Substitutions in a minibinder against a bacterial HTH gntR-type domain-containing protein

Target sequence: MKIILINGSSTPLYEQIKNAVKENIVKNILAPDEQLPSVRQLSKELNVSILTVKKAYDELEKEGFIVVRQGLGTFVAPLNSELIQEEKQKDIEEKLIIICRMAKSINLSESELIDLIRYIYEGGTNNE

Starting binder sequence: SVTRAEMEAALQRADQRLKEYLARIDAEGSPDMERRFDEALERIARVADEFERDDDGDKDFDAMLRRLRAALAIIDGDN

Co-folded model of the target and the binder:
């Protein structure tokens, strides 16, 4: 699991940790039932406060991405396809926002962008 | 009565105390010390979450500080 933190970011550290762990779970880099580092281990590895990591893990548990098994540790929650689909859809929406800004910067019209999306969706770039 | 700034400082000191206790676990390590750390961390984290919660209610920082000190006593007691 790779977590890269940006200390100058407007996003709080606990939220950066939470989002990084979610991404690893959604991309199946961390599999269901896989064990996560303890709060202690991750705090040491990332050089962040214990309370910051604890907050990130507590929020991940509330959102259903991880479970704490008392005496055994912290684990990726059992597969929840609805939760994973929702996170993937959010990622698609974020990327679409970026693509629309780029298209506007080169005066690619809405209709031209829609045509490109249809071409790609129908497998026009399967070679990649 | 306890101010917001005093409560924030107390939480920062609590994080430092947790780190110091972990260093002792690394040196002496026992299941009892690890259990005490887990219990204290859970209680301190709840106080921290209540302190940071963005709600309309007046916060009782005196009560929060008492709870924080009680949680720290779990790891300060015998050692």
């Amino acid at each position: 699991m790779k977590i890269i933190l940006i200390n100058g970011s407007s996003t709080p550290l606990y939220e950066q940790i939470k989002n990084a762990v979610k991404e690893n779970i959604v991309k199946n880099i961390l599999a269901p039932d896989e064990q996560l580092p303890s709060v202690r281990q991750l705090s040491k590895e990332l050089n962040v406060s214990i309370l910051t990591v604890k907050k990130a893990y507590d929020e991940l548990e509330k959102e259903g991405f991880i479970v704490v098994r008392q005496g055994l540790g912290t684990f990726v929650a059992p597969l929840n396809s609805e939760l994973i689909q929702e996170e993937k859809q959010k990622d698609i929406e974020e990327k679409l926002i970026i693509i629309c800004r780029m298209a506007k910067s080169i005066n690619l019209s809405e209709s031209e962008l829609i045509d490109l999306i249809r071409y790609i969706y129908e497998g026009g770039t399967n070679n990649e | 009565s306890v101010t917001r700034a005093e409560m924030e400082a107390a939480l920062q000191r609590a994080d430092q105390r947790l780190k110091e206790y972990l260093a002792r676990i690394d040196a002496e390590g026992s299941p009892d010390m690890e259990r005490r750390f887990d219990e204290a961390l859970e209680r301190i984290a709840r106080v921290a979450d209540e302190f940071e919660r963005d709600d309309d209610g007046d916060k009782d920082f005196d009560a929060m500080l008492r709870r924080l000190r009680a949680a720290l006593a779990i790891i300060d007691g015998d050692n």

Nothing here is measured in the laboratory: every structure and every effect on binding is a model's prediction.

Is it true that the L41I+E42D variant binds more poorly in the model than its parent, the starting design?

Prediction: Yes, it binds more poorly. On the binder's second helix, L41 rests against target V39, I50 and K54, whereas isoleucine misses V39. D42 keeps the salt bridge to target K54, but binder L18 and F37 lose touch with target I50. Isoleucine, which branches closer to the backbone, may fit this nonpolar cluster less well. The parent, always the best design so far, stays unchanged.

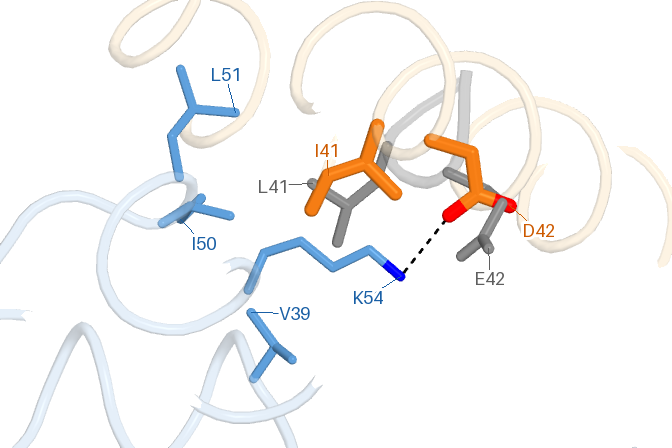
L41I+E42D is shown with old side chains in gray, new ones in orange, and target V39, I50, L51 and K54 in blue. These views use one predicted model apiece and draw its polar contacts as dashes; a bond that most other predictions lack is treated as absent in the text.

Could you say whether I44V+E52R is a favourable change?

Prediction: No, it is unfavourable. In the second helix, valine preserves I44's contact with target L51, but arginine gives up E52's salt bridge to target K55, as expected from a charge reversal. Binder L18 also leaves target I50, so either loss could contribute.

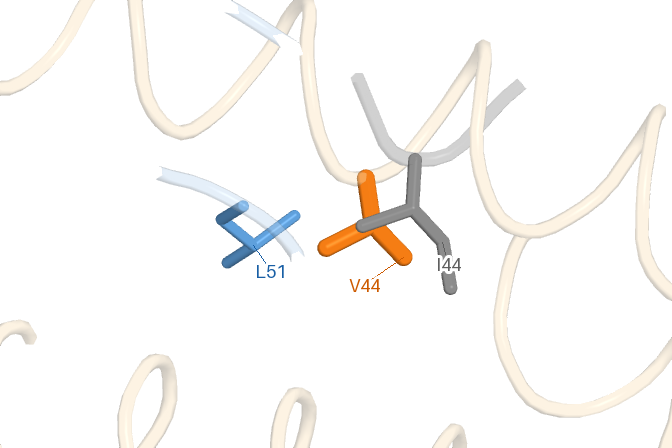
I44V is shown with target L51.

What happens to binding in the D15Y+L22M variant?

Prediction: It likely goes down. On the first helix, D15 touches target S49 and L51 and hydrogen-bonds to the backbone of I50 and L51. Tyrosine merely leans on L51, while M22 keeps leucine's contacts with target R40 and I50. Binder I25 and F37 now reach R40, but K19 and L41 leave I50, and I44 leaves L51. The missing hydrogen bonds are a plausible cause.

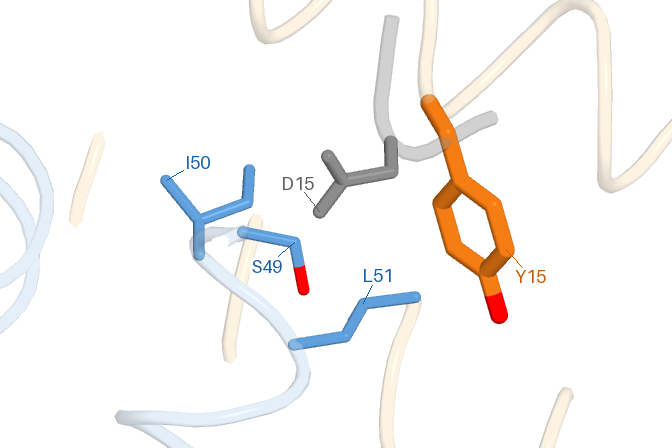
D15Y is shown with target S49, I50 and L51.

Is I44Y+A45Q+E52Y expected to bind more poorly than the parent?

Prediction: Yes, far more poorly. In the parent, these second-helix positions meet target L51, K54 and K55, respectively. The model cannot place the variant reliably, so its contacts are unknown, though the added bulk may crowd the interface.

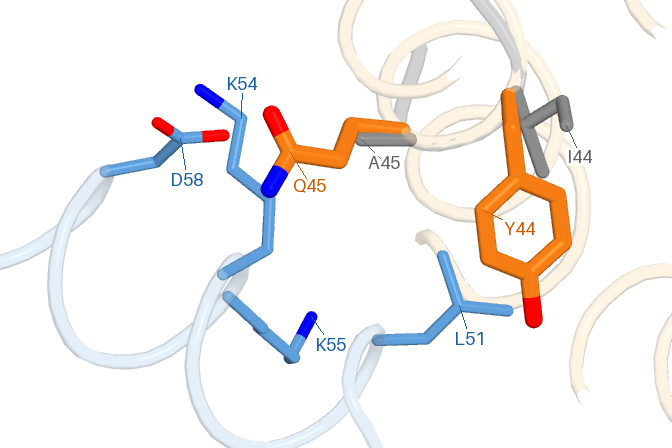
I44Y+A45Q is laid onto the parent's pose beside target L51, K54, K55 and D58.

Would L18E+L41M be a favourable change?

Prediction: No, it is strongly unfavourable. L18 on the first helix and L41 on the second both lie against target I50 in the parent. No dependable binding arrangement emerges for the variant, perhaps because a charged glutamate is costly to bury beside that isoleucine.

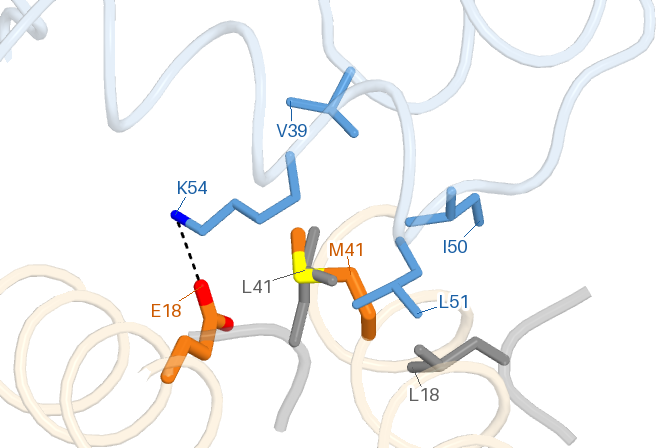
L18E+L41M is shown with target V39, I50, L51 and K54.

How does binding respond to L18F+L22M+L41H?

Prediction: It likely falls sharply. Each replaced leucine touches target I50 in the parent, and the variant's position on the target is uncertain. Rigid rings at 18 and 41 may fit around I50 less closely than leucines do.

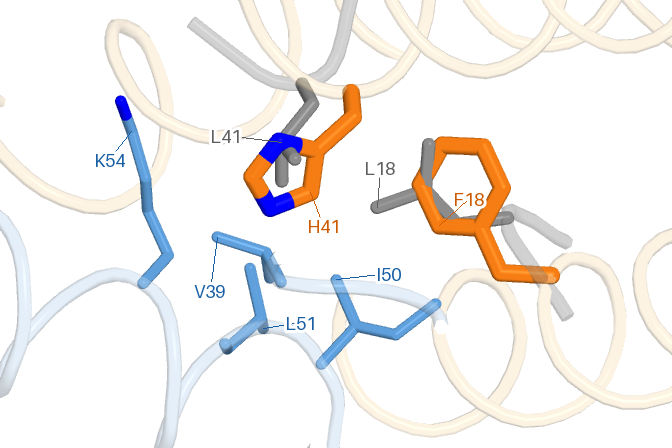
L18F+L41H is shown with target V39, I50, L51 and K54.

A colleague expects I44V+A45M+E52A to bind more poorly than the parent. Does the model agree?

Prediction: Yes, by a wide margin. Alanine cannot make E52's salt bridge to target K55, valine shortens the side chain facing target L51, and methionine adds bulk where A45 meets target K54. Without a trustworthy model of the complex, these remain possible explanations.

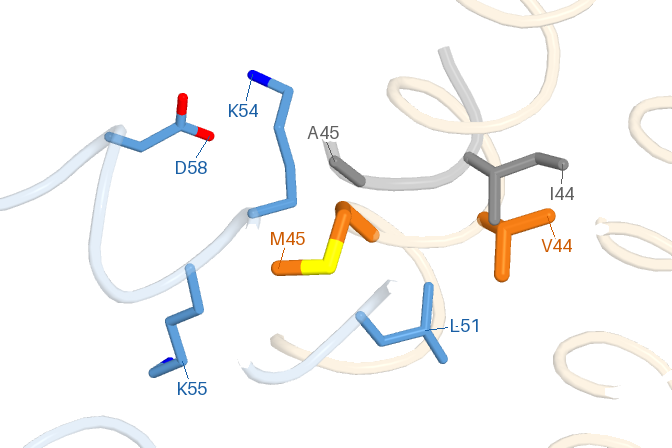
I44V+A45M is shown with target L51, K54, K55 and D58.

Is L22W+L41D favourable for binding the target?

Prediction: No, it is very unfavourable. Tryptophan puts a large ring where L22 meets target R40 and I50, and aspartate puts a charge where L41 covers target V39 and I50. The new contacts are unresolved, but crowding and charge burial are both plausible costs.

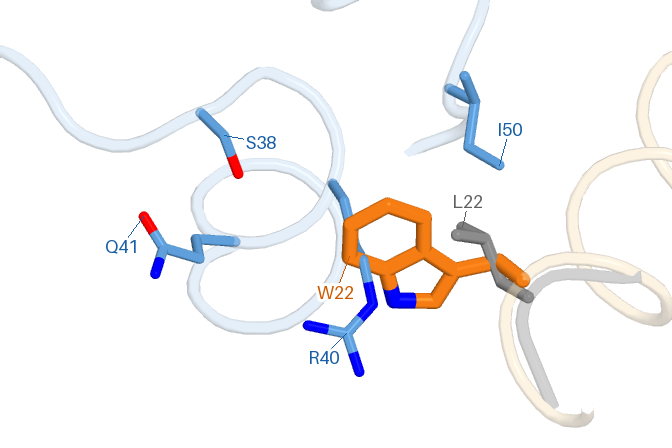
L22W is laid onto the parent's pose beside target S38, R40, Q41 and I50.

What happens to binding with L41V+I44F?

Prediction: It likely drops a long way. The side chain facing target V39, I50 and K54 shrinks, while its neighbour one helical turn away, facing target L51, grows. The model settles on no clear placement, suggesting that nonpolar character is not enough without a matching shape.

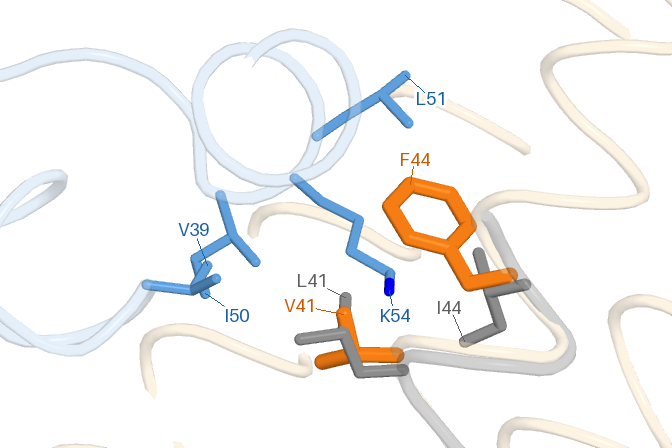
L41V+I44F is shown with target V39, I50, L51 and K54.

Is it true that L11Q+L41I+I44T has weaker predicted binding than the parent?

Prediction: Yes, much weaker. In the parent, first-helix L11 only grazes target L51, while I44 sits against it. Both become polar, which may suit that leucine poorly, and L41I recurs from an earlier weakened variant. The modelled complex is too uncertain to separate these effects.

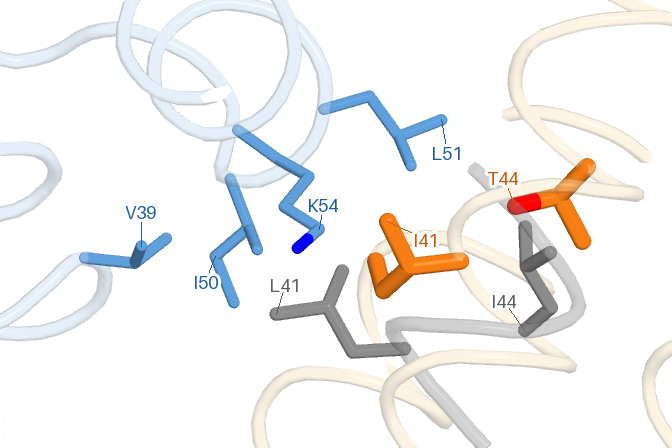
L41I+I44T is shown with target V39, I50, L51 and K54.

Could you say whether L11Q+L41F+E42G is a helpful change?

Prediction: No, it is very harmful. Glycine removes E42's salt bridge to target K54 and may loosen the second helix. Phenylalanine adds bulk at the position facing target V39 and I50, and glutamine adds polarity near target L51. No reliable contacts are available to show which matters most.

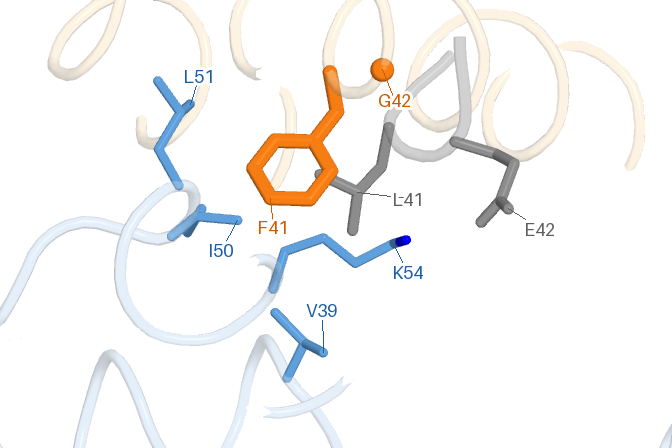
L41F+E42G is shown with target V39, I50, L51 and K54.

What becomes of binding in the D15I+K19W+D49E variant?

Prediction: It likely goes down steeply. Isoleucine's side chain cannot reproduce D15's hydrogen bonds to the target backbone. Tryptophan replaces first-helix K19 beside target I50, and glutamate lengthens the second-helix acid that pairs with target K55. Any of these could matter, as the variant's placement is unclear.

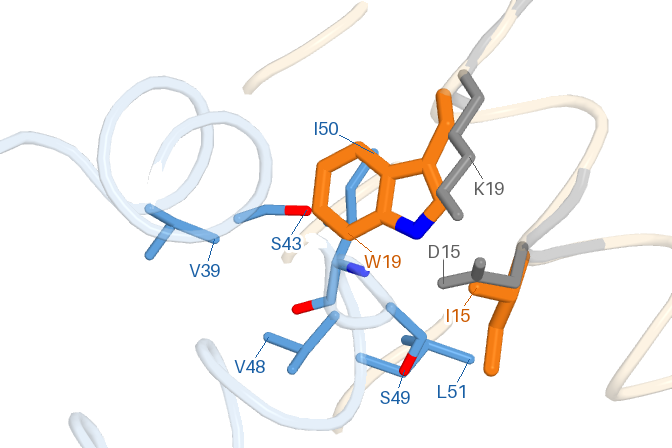
D15I+K19W is laid onto the parent's pose beside target V39, S43, V48, S49, I50 and L51.

Should we expect D15G+L41A to bind more poorly than the parent?

Prediction: Yes, far more poorly. These substitutions strip away the carboxylate that grips the target backbone and most of the side chain that covers target V39, I50 and K54. The model finds no convincing fit, possibly because too little remains to anchor the helices.

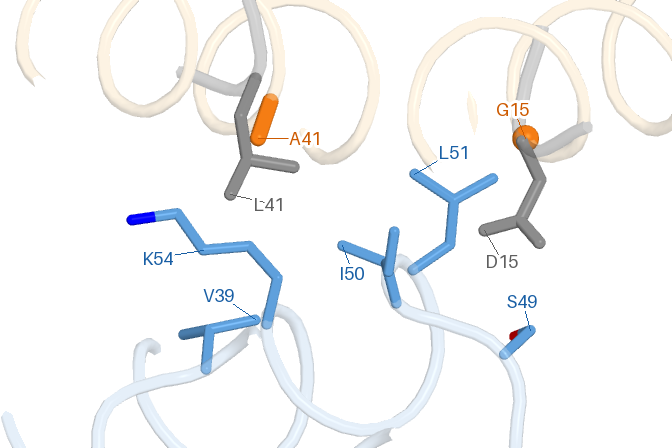
D15G+L41A is shown with target V39, S49, I50, L51 and K54.

Is D15M+L41W, at the same positions, a favourable change?

Prediction: No, it is strongly unfavourable. Methionine also lacks the carboxylate, and tryptophan may overfill leucine's place beside target V39 and I50, though the new contacts cannot be trusted. Both shrinking and enlarging this pair fare badly, which suggests a need for specific chemistry and shape.

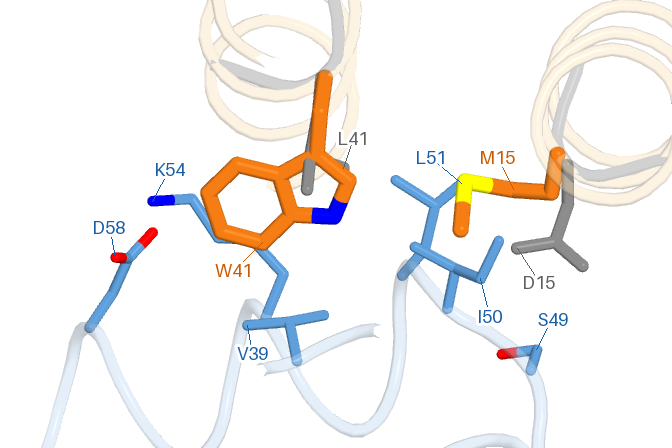
D15M+L41W is laid onto the parent's pose beside target V39, S49, I50, L51, K54 and D58.

What happens to binding in the L11I+D32A variant?

Prediction: It likely goes up. I11 only brushes target L51, as leucine does, and position 32 on the second helix makes no lasting target contact before or after. Binder L22 even loses its contact with target I50, so the contacts do not explain the gain. Both substitutions carry forward, and this variant becomes the parent.

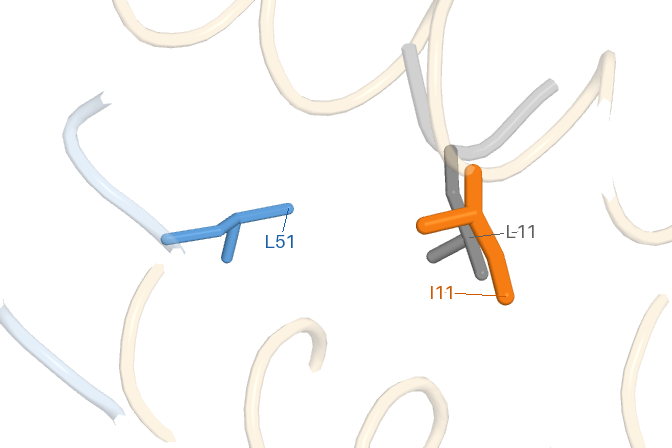
L11I is shown with target L51.

A colleague expects L22S+A45S+E52D to bind more poorly than this parent. Does the model agree?

Prediction: No, it binds far more strongly. Where L22 simply rests against target R40, serine keeps the contact and hydrogen-bonds to it through both side chain and backbone. Relative to the parent, binder I25 gains contact with R40 and D26 gains a salt bridge to it. A small polar residue may let the arginine settle against the first helix.

Meanwhile, S45 touches target K54 as alanine does. Binder positions 52 and 49 both lose their salt bridges to target K55, and D49 ends up near the like-charged target D58. The gains around R40 seem to outweigh these costs, although no substitution is tested alone. All three carry forward into the new parent.

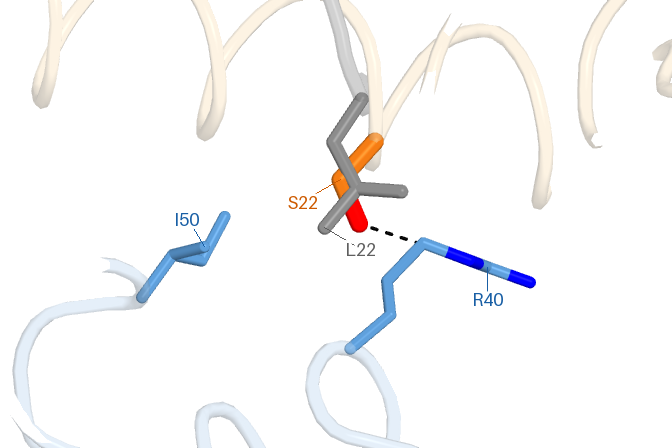
L22S is shown with target R40 and I50.

Would you call L41F+I44L a favourable change?

Prediction: No, it is strongly unfavourable. F41 still meets target V39, I50 and K54, and L44 still meets target L51, but their surroundings shift. Binder L18 leaves target I50, and E42 loses its salt bridge to target K54 while also escaping the repulsion of D58. New hydrogen bonds, from binder D15 to the target I50 backbone and from binder K19 to target N47, do not compensate, nor does binder A48 touching L51. The larger ring may disturb the neighbouring fit. Neither substitution is kept.

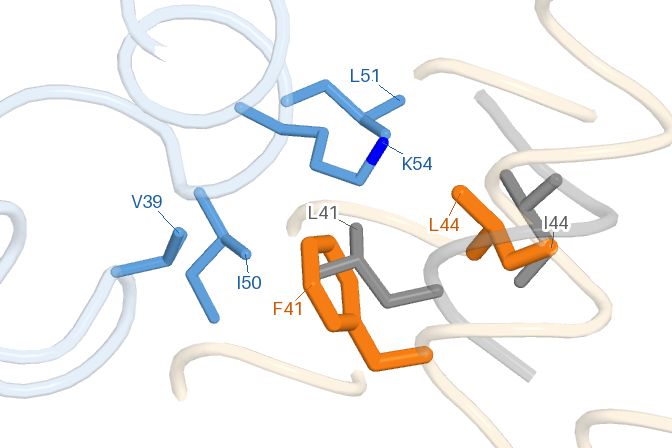
L41F+I44L is shown with target V39, I50, L51 and K54.

The best design overall carries L11I+L22S+D32A+A45S+E52D. It is predicted to bind far better than the starting design, and its interface is modelled with confidence.

Final binder sequence: SVTRAEMEAAIQRADQRLKEYSARIDAEGSPAMERRFDEALERISRVADEFDRDDDGDKDFDAMLRRLRAALAIIDGDN

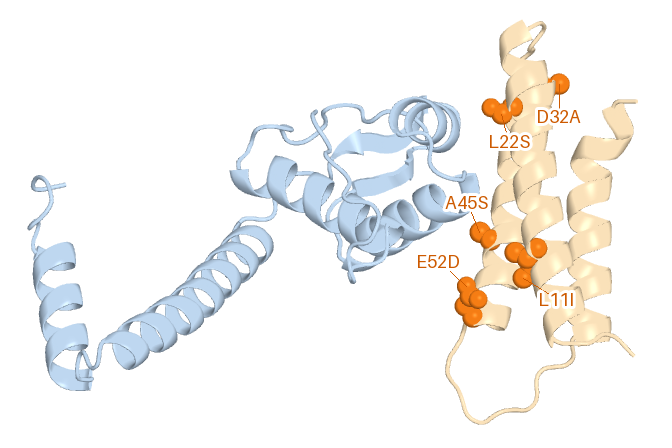
The final complex is shown with the target in pale blue, the binder in pale orange, and side chains that differ from the start as orange spheres.

The predictions favour a binder that fits nonpolar side chains closely around target V39, I50 and L51. Binder L18, F37 and L41 surround I50, L41 also reaches V39 and K54, and I44 covers L51. Beside them, the favoured residue at binder position 15 is aspartate, which in the final model hydrogen-bonds to target S49 and the L51 backbone. Every variant that alters position 15, 18, 41 or 44 fares worse, even with similar side chains, although each carries more than one substitution.

Around target R40, the predictions favour a small hydrogen-bonding residue at binder position 22, supported by nonpolar contacts from I25 and F37 and salt bridges from D26 and E34. D26 also pairs with target K44. Target K54 appears suited by an acid at binder position 42 and a small residue at 45, whereas the best design manages without salt bridges to target K55. The predictions argue against adding charges or larger rings to the nonpolar cluster, hollowing it out, placing bulky residues at 45, or giving up the carboxylate at 15.